Mutating a minibinder against an excisionase-family protein

The target is an excisionase-family DNA binding domain-containing protein from Geodermatophilus africanus.

Target sequence: MKHWTTRLELDARVVESDRLVEVLGDYHPEVGLTLQGRAEVVITVVGESLRQALITAMAVVSEASEAEIFAVEIMPTEEFEGRRRLERVPHLLSVSEAAVALGISPQAIRQRLDIGTIAGTKIGSTWAIPQAEVHRLKAVAPKPAADRRANDGRR

Starting minibinder sequence: MEKVRVIDFPLSDRLSSDDIFDLVLNFTSDFFSEIDDTYLKLDLENNTLELRGTNKDGDGYEYRFIIR

All structures and binding outcomes here are computed predictions, not measurements.

Problem. Does mutating the starting binder, our first parent, with D18E+T28Q+L42F favour binding or disfavour it?

Solution. Neither, by prediction, so the parent stays. Binder F42 keeps leucine's backbone hydrogen bond to target V72, a bond that needs no particular side chain. Binder Q28 rests against target R51 where threonine hydrogen-bonded, and binder D37 loses its salt bridge to that arginine. Position 18 makes no lasting contact either way.

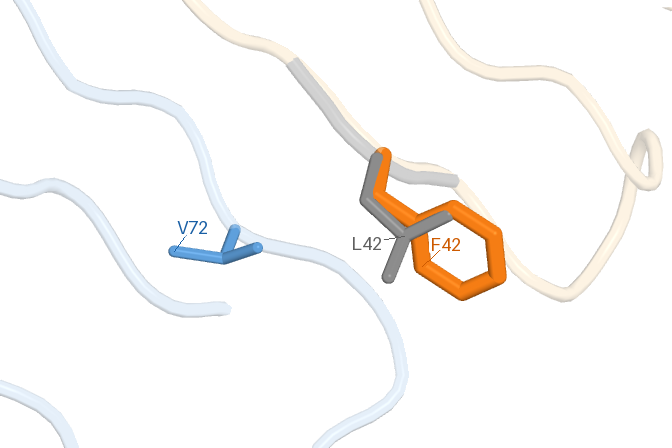
L42F beside target V72, with the old side chain gray, the new one orange and target residues blue. Each close-up shows one of several predicted models, with close polar atoms joined by dashes; some don't hold up in repeat predictions, and the text doesn't count them.

Problem. Is the interaction likely to be reinforced by L15D+F31Y+T38N?

Solution. No, it is predicted to be left as is, and the parent stays. Binder loop positions 15 and 31 never settle against the target, while position 38 only grazes target W4, L50, P76 and their neighbours.

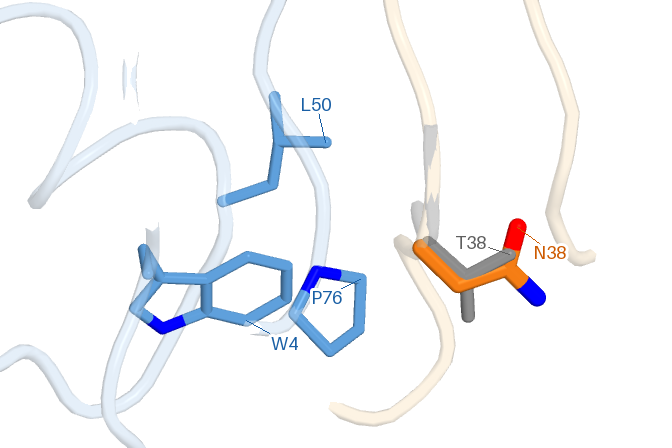
T38N near target W4, L50 and P76.

Problem. Would Y39N+R52K tighten or loosen the grip on the target?

Solution. Loosen it greatly, the prediction says, so the mutant is dropped. In the parent, binder Y39 hydrogen-bonds to target E73 and lies against target M75, while binder R52 forms a salt bridge with target E79. The shorter replacements may not reach these partners, but the mutant cannot be placed reliably, and neither mutation can be blamed alone.

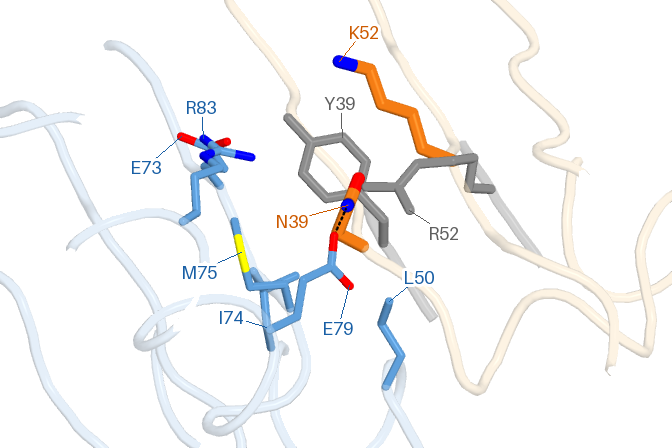
Y39N+R52K with target E73, M75, E79 and R83.

Problem. Where does the F32W+L40V+E45N mutant land relative to the parent?

Solution. On par in predicted binding, so it is not kept. Binder V40 retains the backbone bond to target I74 and contact with target L50, but gives up packing against target L54 and I74. Binder W32 leans on target R51, and binder N45 trades a salt bridge with target R38 for hydrogen bonds to target E9 and R38. Gains and losses may cancel.

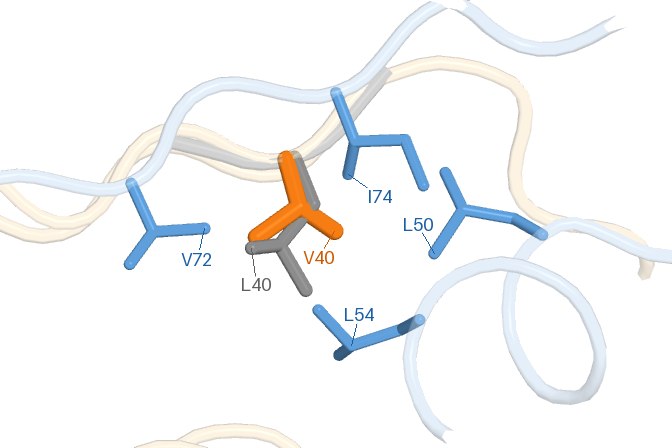
L40V among target L50, L54, V72 and I74.

Problem. Compared with the parent, does F32Q+D37L+E45D improve binding?

Solution. Yes, predicted binding improves, and this mutant becomes the parent. Binder L37 gives up aspartate's salt bridge with target R51 but offers target L50 a hydrophobic neighbour, plausibly a better match. Binder Q32 settles against target R51, binder D45 keeps the salt bridge to target R38 despite nearing target E9, and binder D36 gains one with target K2. No single mutation can take the credit.

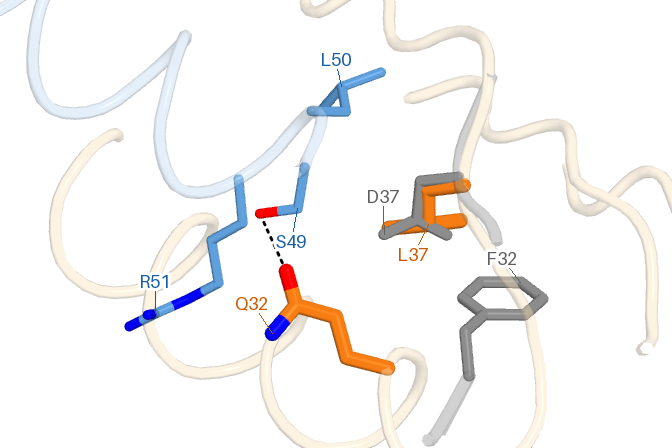
D37L+F32Q beside target S49, L50 and R51.

Problem. If we make F21M+Q32H, do we lose affinity?

Solution. No, predicted affinity is kept, and the parent is unchanged. Methionine, hydrophobic like phenylalanine, preserves the contact between binder position 21 and target M58. Binder H32 lets go of target R51 at no evident cost.

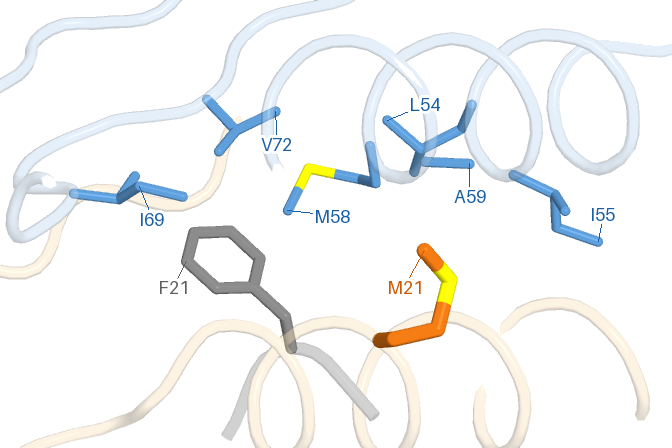
F21M near target L54, I55 and M58.

Problem. Does F21Y+Y39R+K41N favour binding or disfavour it?

Solution. It disfavours predicted binding and is discarded. Binder R39 gains salt bridges with target E73 and E79 but brings its positive charge near target R83, so it may suit this patch less well than an aromatic ring. Binder position 21 also shifts from target M58 to I55, while binder N41 removes a like-charge approach to target R7. New salt bridges do not guarantee a gain.

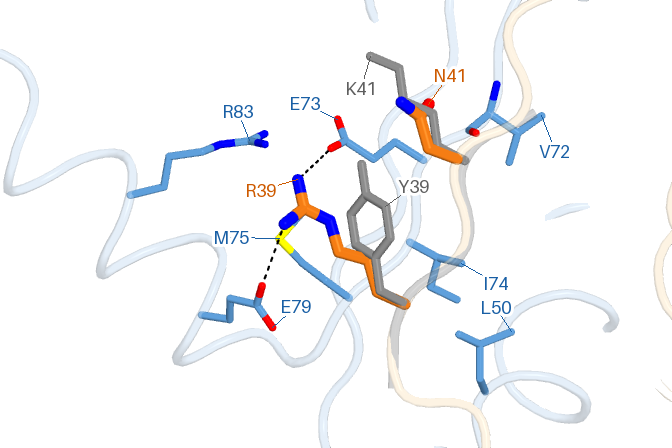
Y39R+K41N with target E73, M75, E79 and R83.

Problem. Is the interaction likely to be reinforced by Y39F+L42A+D43L?

Solution. No, it is predicted to be undermined, so the parent stays. Without the hydroxyl, binder F39 still packs but cannot hydrogen-bond to target E73. Binder A42 keeps its backbone bond with much less bulk, and position 43 remains peripheral. Binder L40 also loses target L54, and binder D36 loses target K2, so the missing hydrogen bond is only one possible cause.

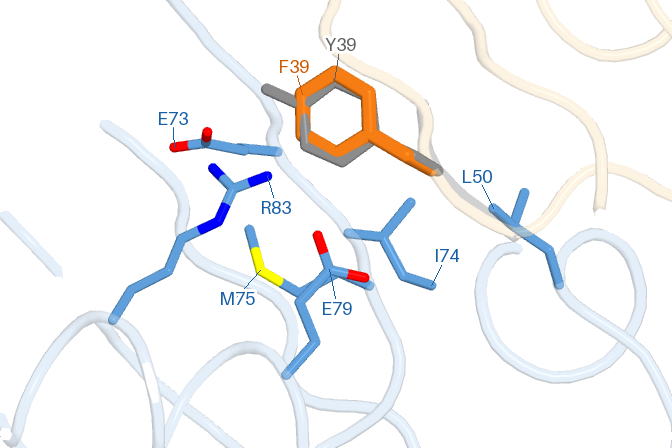
Y39F beside target E73 and M75.

Problem. Would L25V+D36E+T38S tighten or loosen the grip?

Solution. Neither, as modelled, and the mutations are left behind. Binder E36 retains the negative charge and the salt bridge to target K2. The smaller binder V25 no longer sits against target I55, apparently a tolerable loss, and binder S38 skims the surface as threonine did.

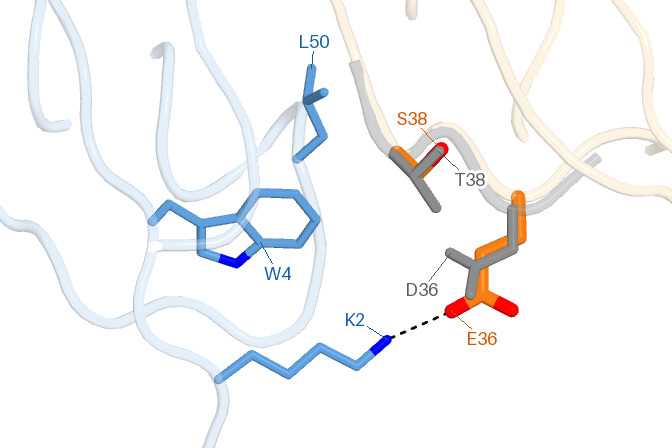
T38S+D36E near target K2, W4 and L50.

Problem. Where does F21Y+L37F+D45Q land relative to the parent?

Solution. On par by prediction, so the parent remains. Binder Y21 and F37 only brush the target, where their predecessors pressed on target M58 and L50. Neutral binder Q45 touches target R38 without a salt bridge, and the bridge to target K2 also goes. These thinner contacts do not explain why the mutant holds level.

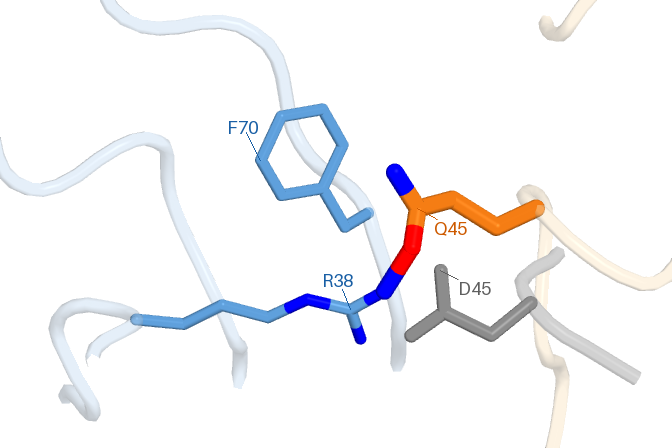
D45Q with target R38 and F70.

Problem. Set against the parent, has the L42W+E62I version improved binding?

Solution. Yes, computed binding has improved, making this the new parent. Binder W42 keeps the backbone bond to target V72 and spreads its large ring over target M58, A71 and V72. Binder F21 also gains target L54. Since position 62 has no lasting target contact, tryptophan's coverage of this hydrophobic patch is the likelier explanation, although the mutations are not tested separately.

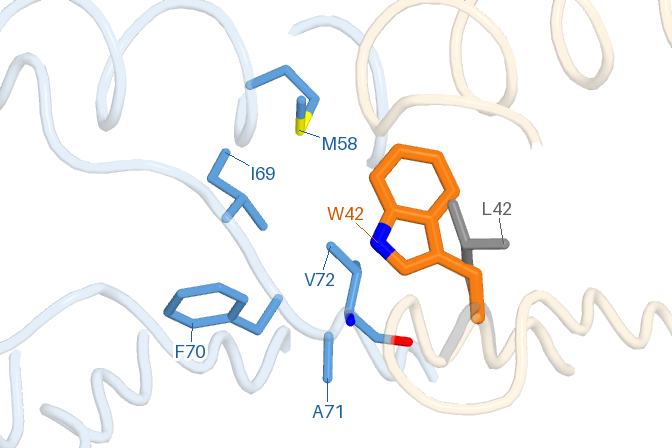
L42W among target M58, A71 and V72.

Problem. If we make Y39H+W42F+L44H, do we lose affinity?

Solution. Yes, predicted affinity falls, and the mutant is set aside. Both histidines preserve their predecessors' contacts, but binder F42 loses the packing against target M58, A71 and V72, keeping only the backbone bond. This fits a need for the larger ring, though the binder also shifts on the target, which blurs the cause.

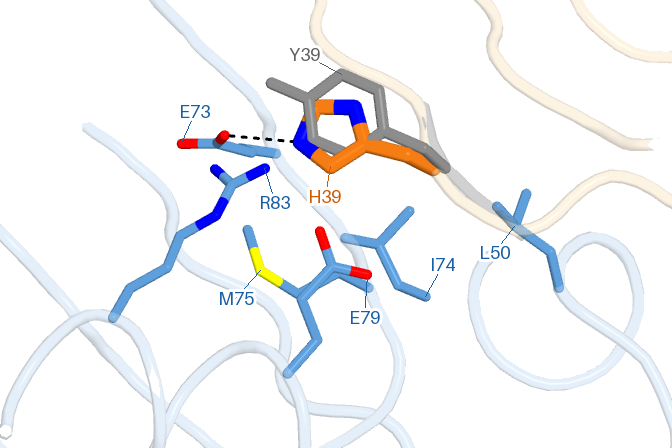
Y39H beside target E73 and M75.

Problem. Does S29V+D36G+L44Q favour binding or disfavour it?

Solution. Disfavours it, in the prediction, so the parent stays. Binder G36 has no side chain to pair with target K2, and binder V29 loses a glancing contact with target R51. Binder Q44 still bonds to and lies against target F70, though a polar group may suit that ring less than leucine. Binder W42 also slides from target M58 toward I69 and F70.

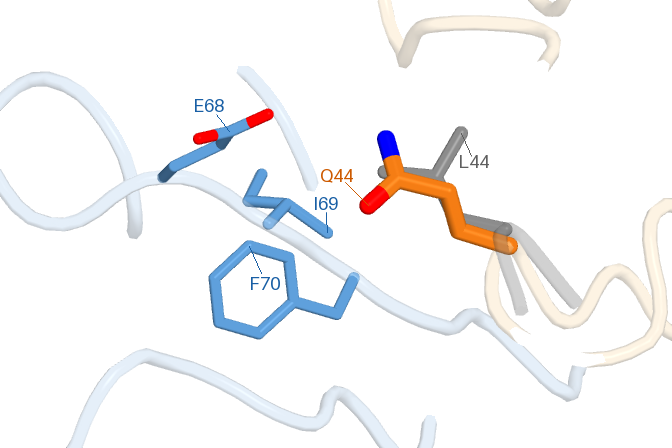
L44Q near target E68, I69 and F70.

Problem. Is the interaction likely to be reinforced by D36A+L40H?

Solution. No, it is expected to be undermined, and neither mutation is kept. Binder A36 cannot form the salt bridge to target K2. Binder H40 retains its backbone bond but puts a polar ring among hydrophobic target L50, L54 and I74, probably a poor match. Binder W42 again leaves target M58.

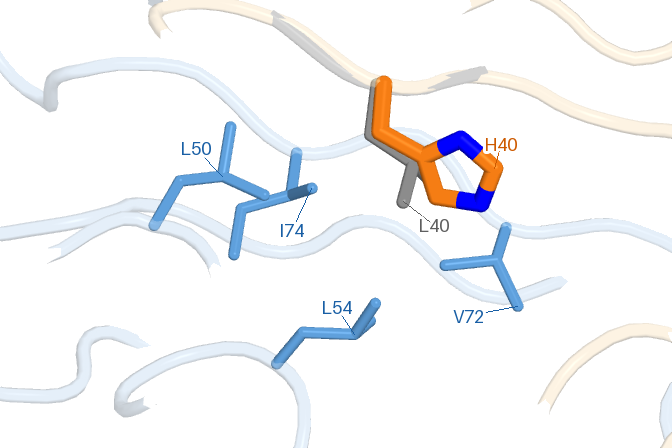
L40H among target L50, L54, V72 and I74.

Problem. Would R5F+D22E+S29E tighten or loosen the grip?

Solution. Tighten it, as modelled, and this mutant becomes the parent. The mutated residues' contacts do not explain why: binder positions 5 and 22 make no lasting ones, and binder E29 only grazes target R51, albeit with a complementary charge. The effect may be indirect, since binder S17 gains a hydrogen bond to the backbone of target I69 and binder Q32 rests on target R51 again.

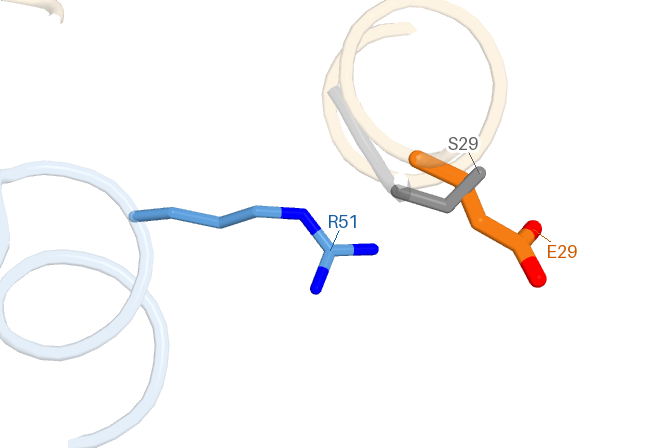
S29E beside target R51.

Problem. Where does F21M+R64L land relative to the parent?

Solution. Below it in predicted binding, so it is dropped. Binder M21 touches target L54, I55 and M58 just as phenylalanine does, and position 64 has no steady partner on the target. However, binder S17 loses its hydrogen bond and binder W42 loses target L54. F21M was tolerated earlier, so either the changed surroundings make phenylalanine more useful or R64L carries an indirect cost.

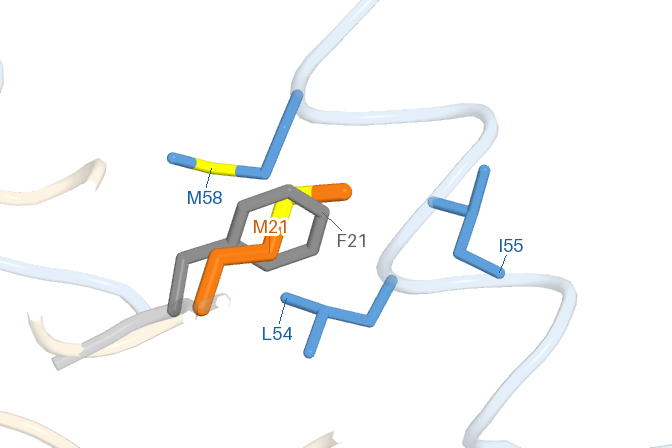
F21M against target L54, I55 and M58.

Problem. Compared with the parent, does D18M+F21M+L44K improve binding?

Solution. No, predicted binding declines, and the parent stays. Binder M18 gains target M58, and binder K44 adds a salt bridge with target E68. Yet binder M21 loses target L54 and I55, and binder W42 loses target L54 and M58. Disturbed central packing plausibly outweighs the additions.

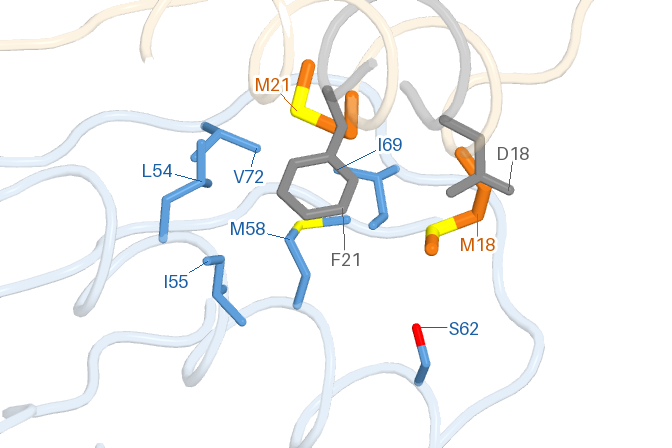
F21M+D18M near target L54, I55 and M58.

Problem. If we make W42Y+N47K, do we lose affinity?

Solution. Yes, computed affinity falls, so the mutant is rejected. Binder Y42 still covers target A71 and V72 but does not reach target L54 or M58, and binder S17 loses its hold on target I69. Position 47 makes no lasting target contact, which points to the smaller ring without proving it responsible.

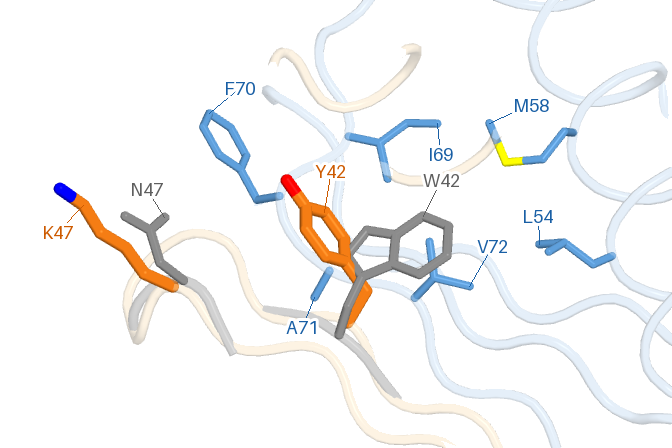
W42Y+N47K with target L54, M58, A71 and V72.

Problem. Does L40T+R52L favour binding or disfavour it?

Solution. It strongly disfavours predicted binding, and the parent stays. Binder T40 keeps the backbone bond to target I74 but loses target V72 and brings a hydroxyl into hydrophobic surroundings. Similarly sized valine was tolerated in an earlier parent, so polarity may matter more than size. R52L removes a like-charge approach to target R83, which should help, so any cost it carries is not apparent from its contacts.

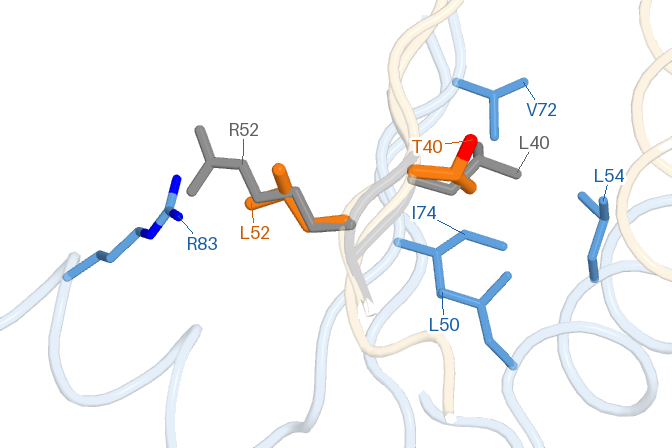
L40T+R52L with target L50, V72, I74 and R83.

The best design is the last parent, which carries R5F+D22E+S29E+F32Q+D37L+L42W+E45D+E62I. It is predicted to bind far better than the starting binder, through a confidently modelled interface.

Final sequence: MEKVFVIDFPLSDRLSSDDIFELVLNFTEDFQSEIDLTYLKWDLDNNTLELRGTNKDGDGYIYRFIIR

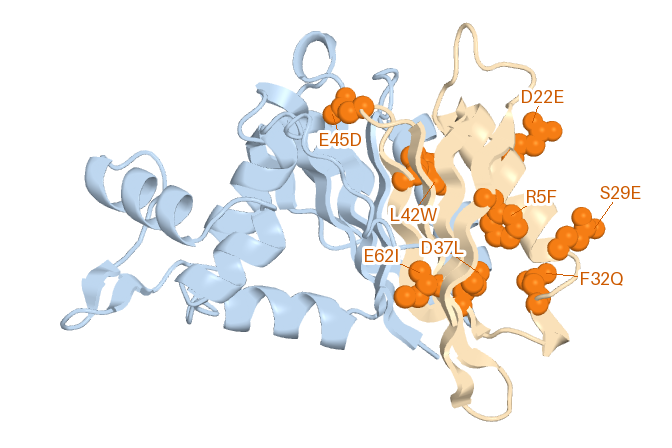
The final complex, with the target pale blue, the binder pale orange and side chains that differ from the start as orange spheres.

The predictions favour a binder whose second strand and following loop pair with a target strand, with backbone hydrogen bonds from binder positions 40, 42 and 44 to target I74, V72 and F70. Around these bonds they favour hydrophobic side chains: tryptophan at 42 to reach target L54 and M58, an aliphatic residue at 40, and leucine at 44. Binder F21 covers target L54, I55 and M58, and binder L37 meets target L50.

Among the polar contacts, the predictions favour tyrosine at 39, offering both a ring for target M75 and a hydrogen bond for target E73. Acidic residues at 36 and 45 pair with target K2 and R38, although one mutant loses both bridges and holds level.

The mutations to avoid, all judged in combination with others, are those that shrink binder W42, put polar residues at 40 or 44, or replace binder Y39. Replacing binder F21 once W42 is present also looks risky, as does replacing binder R52, which is mutated in both of the largest predicted losses.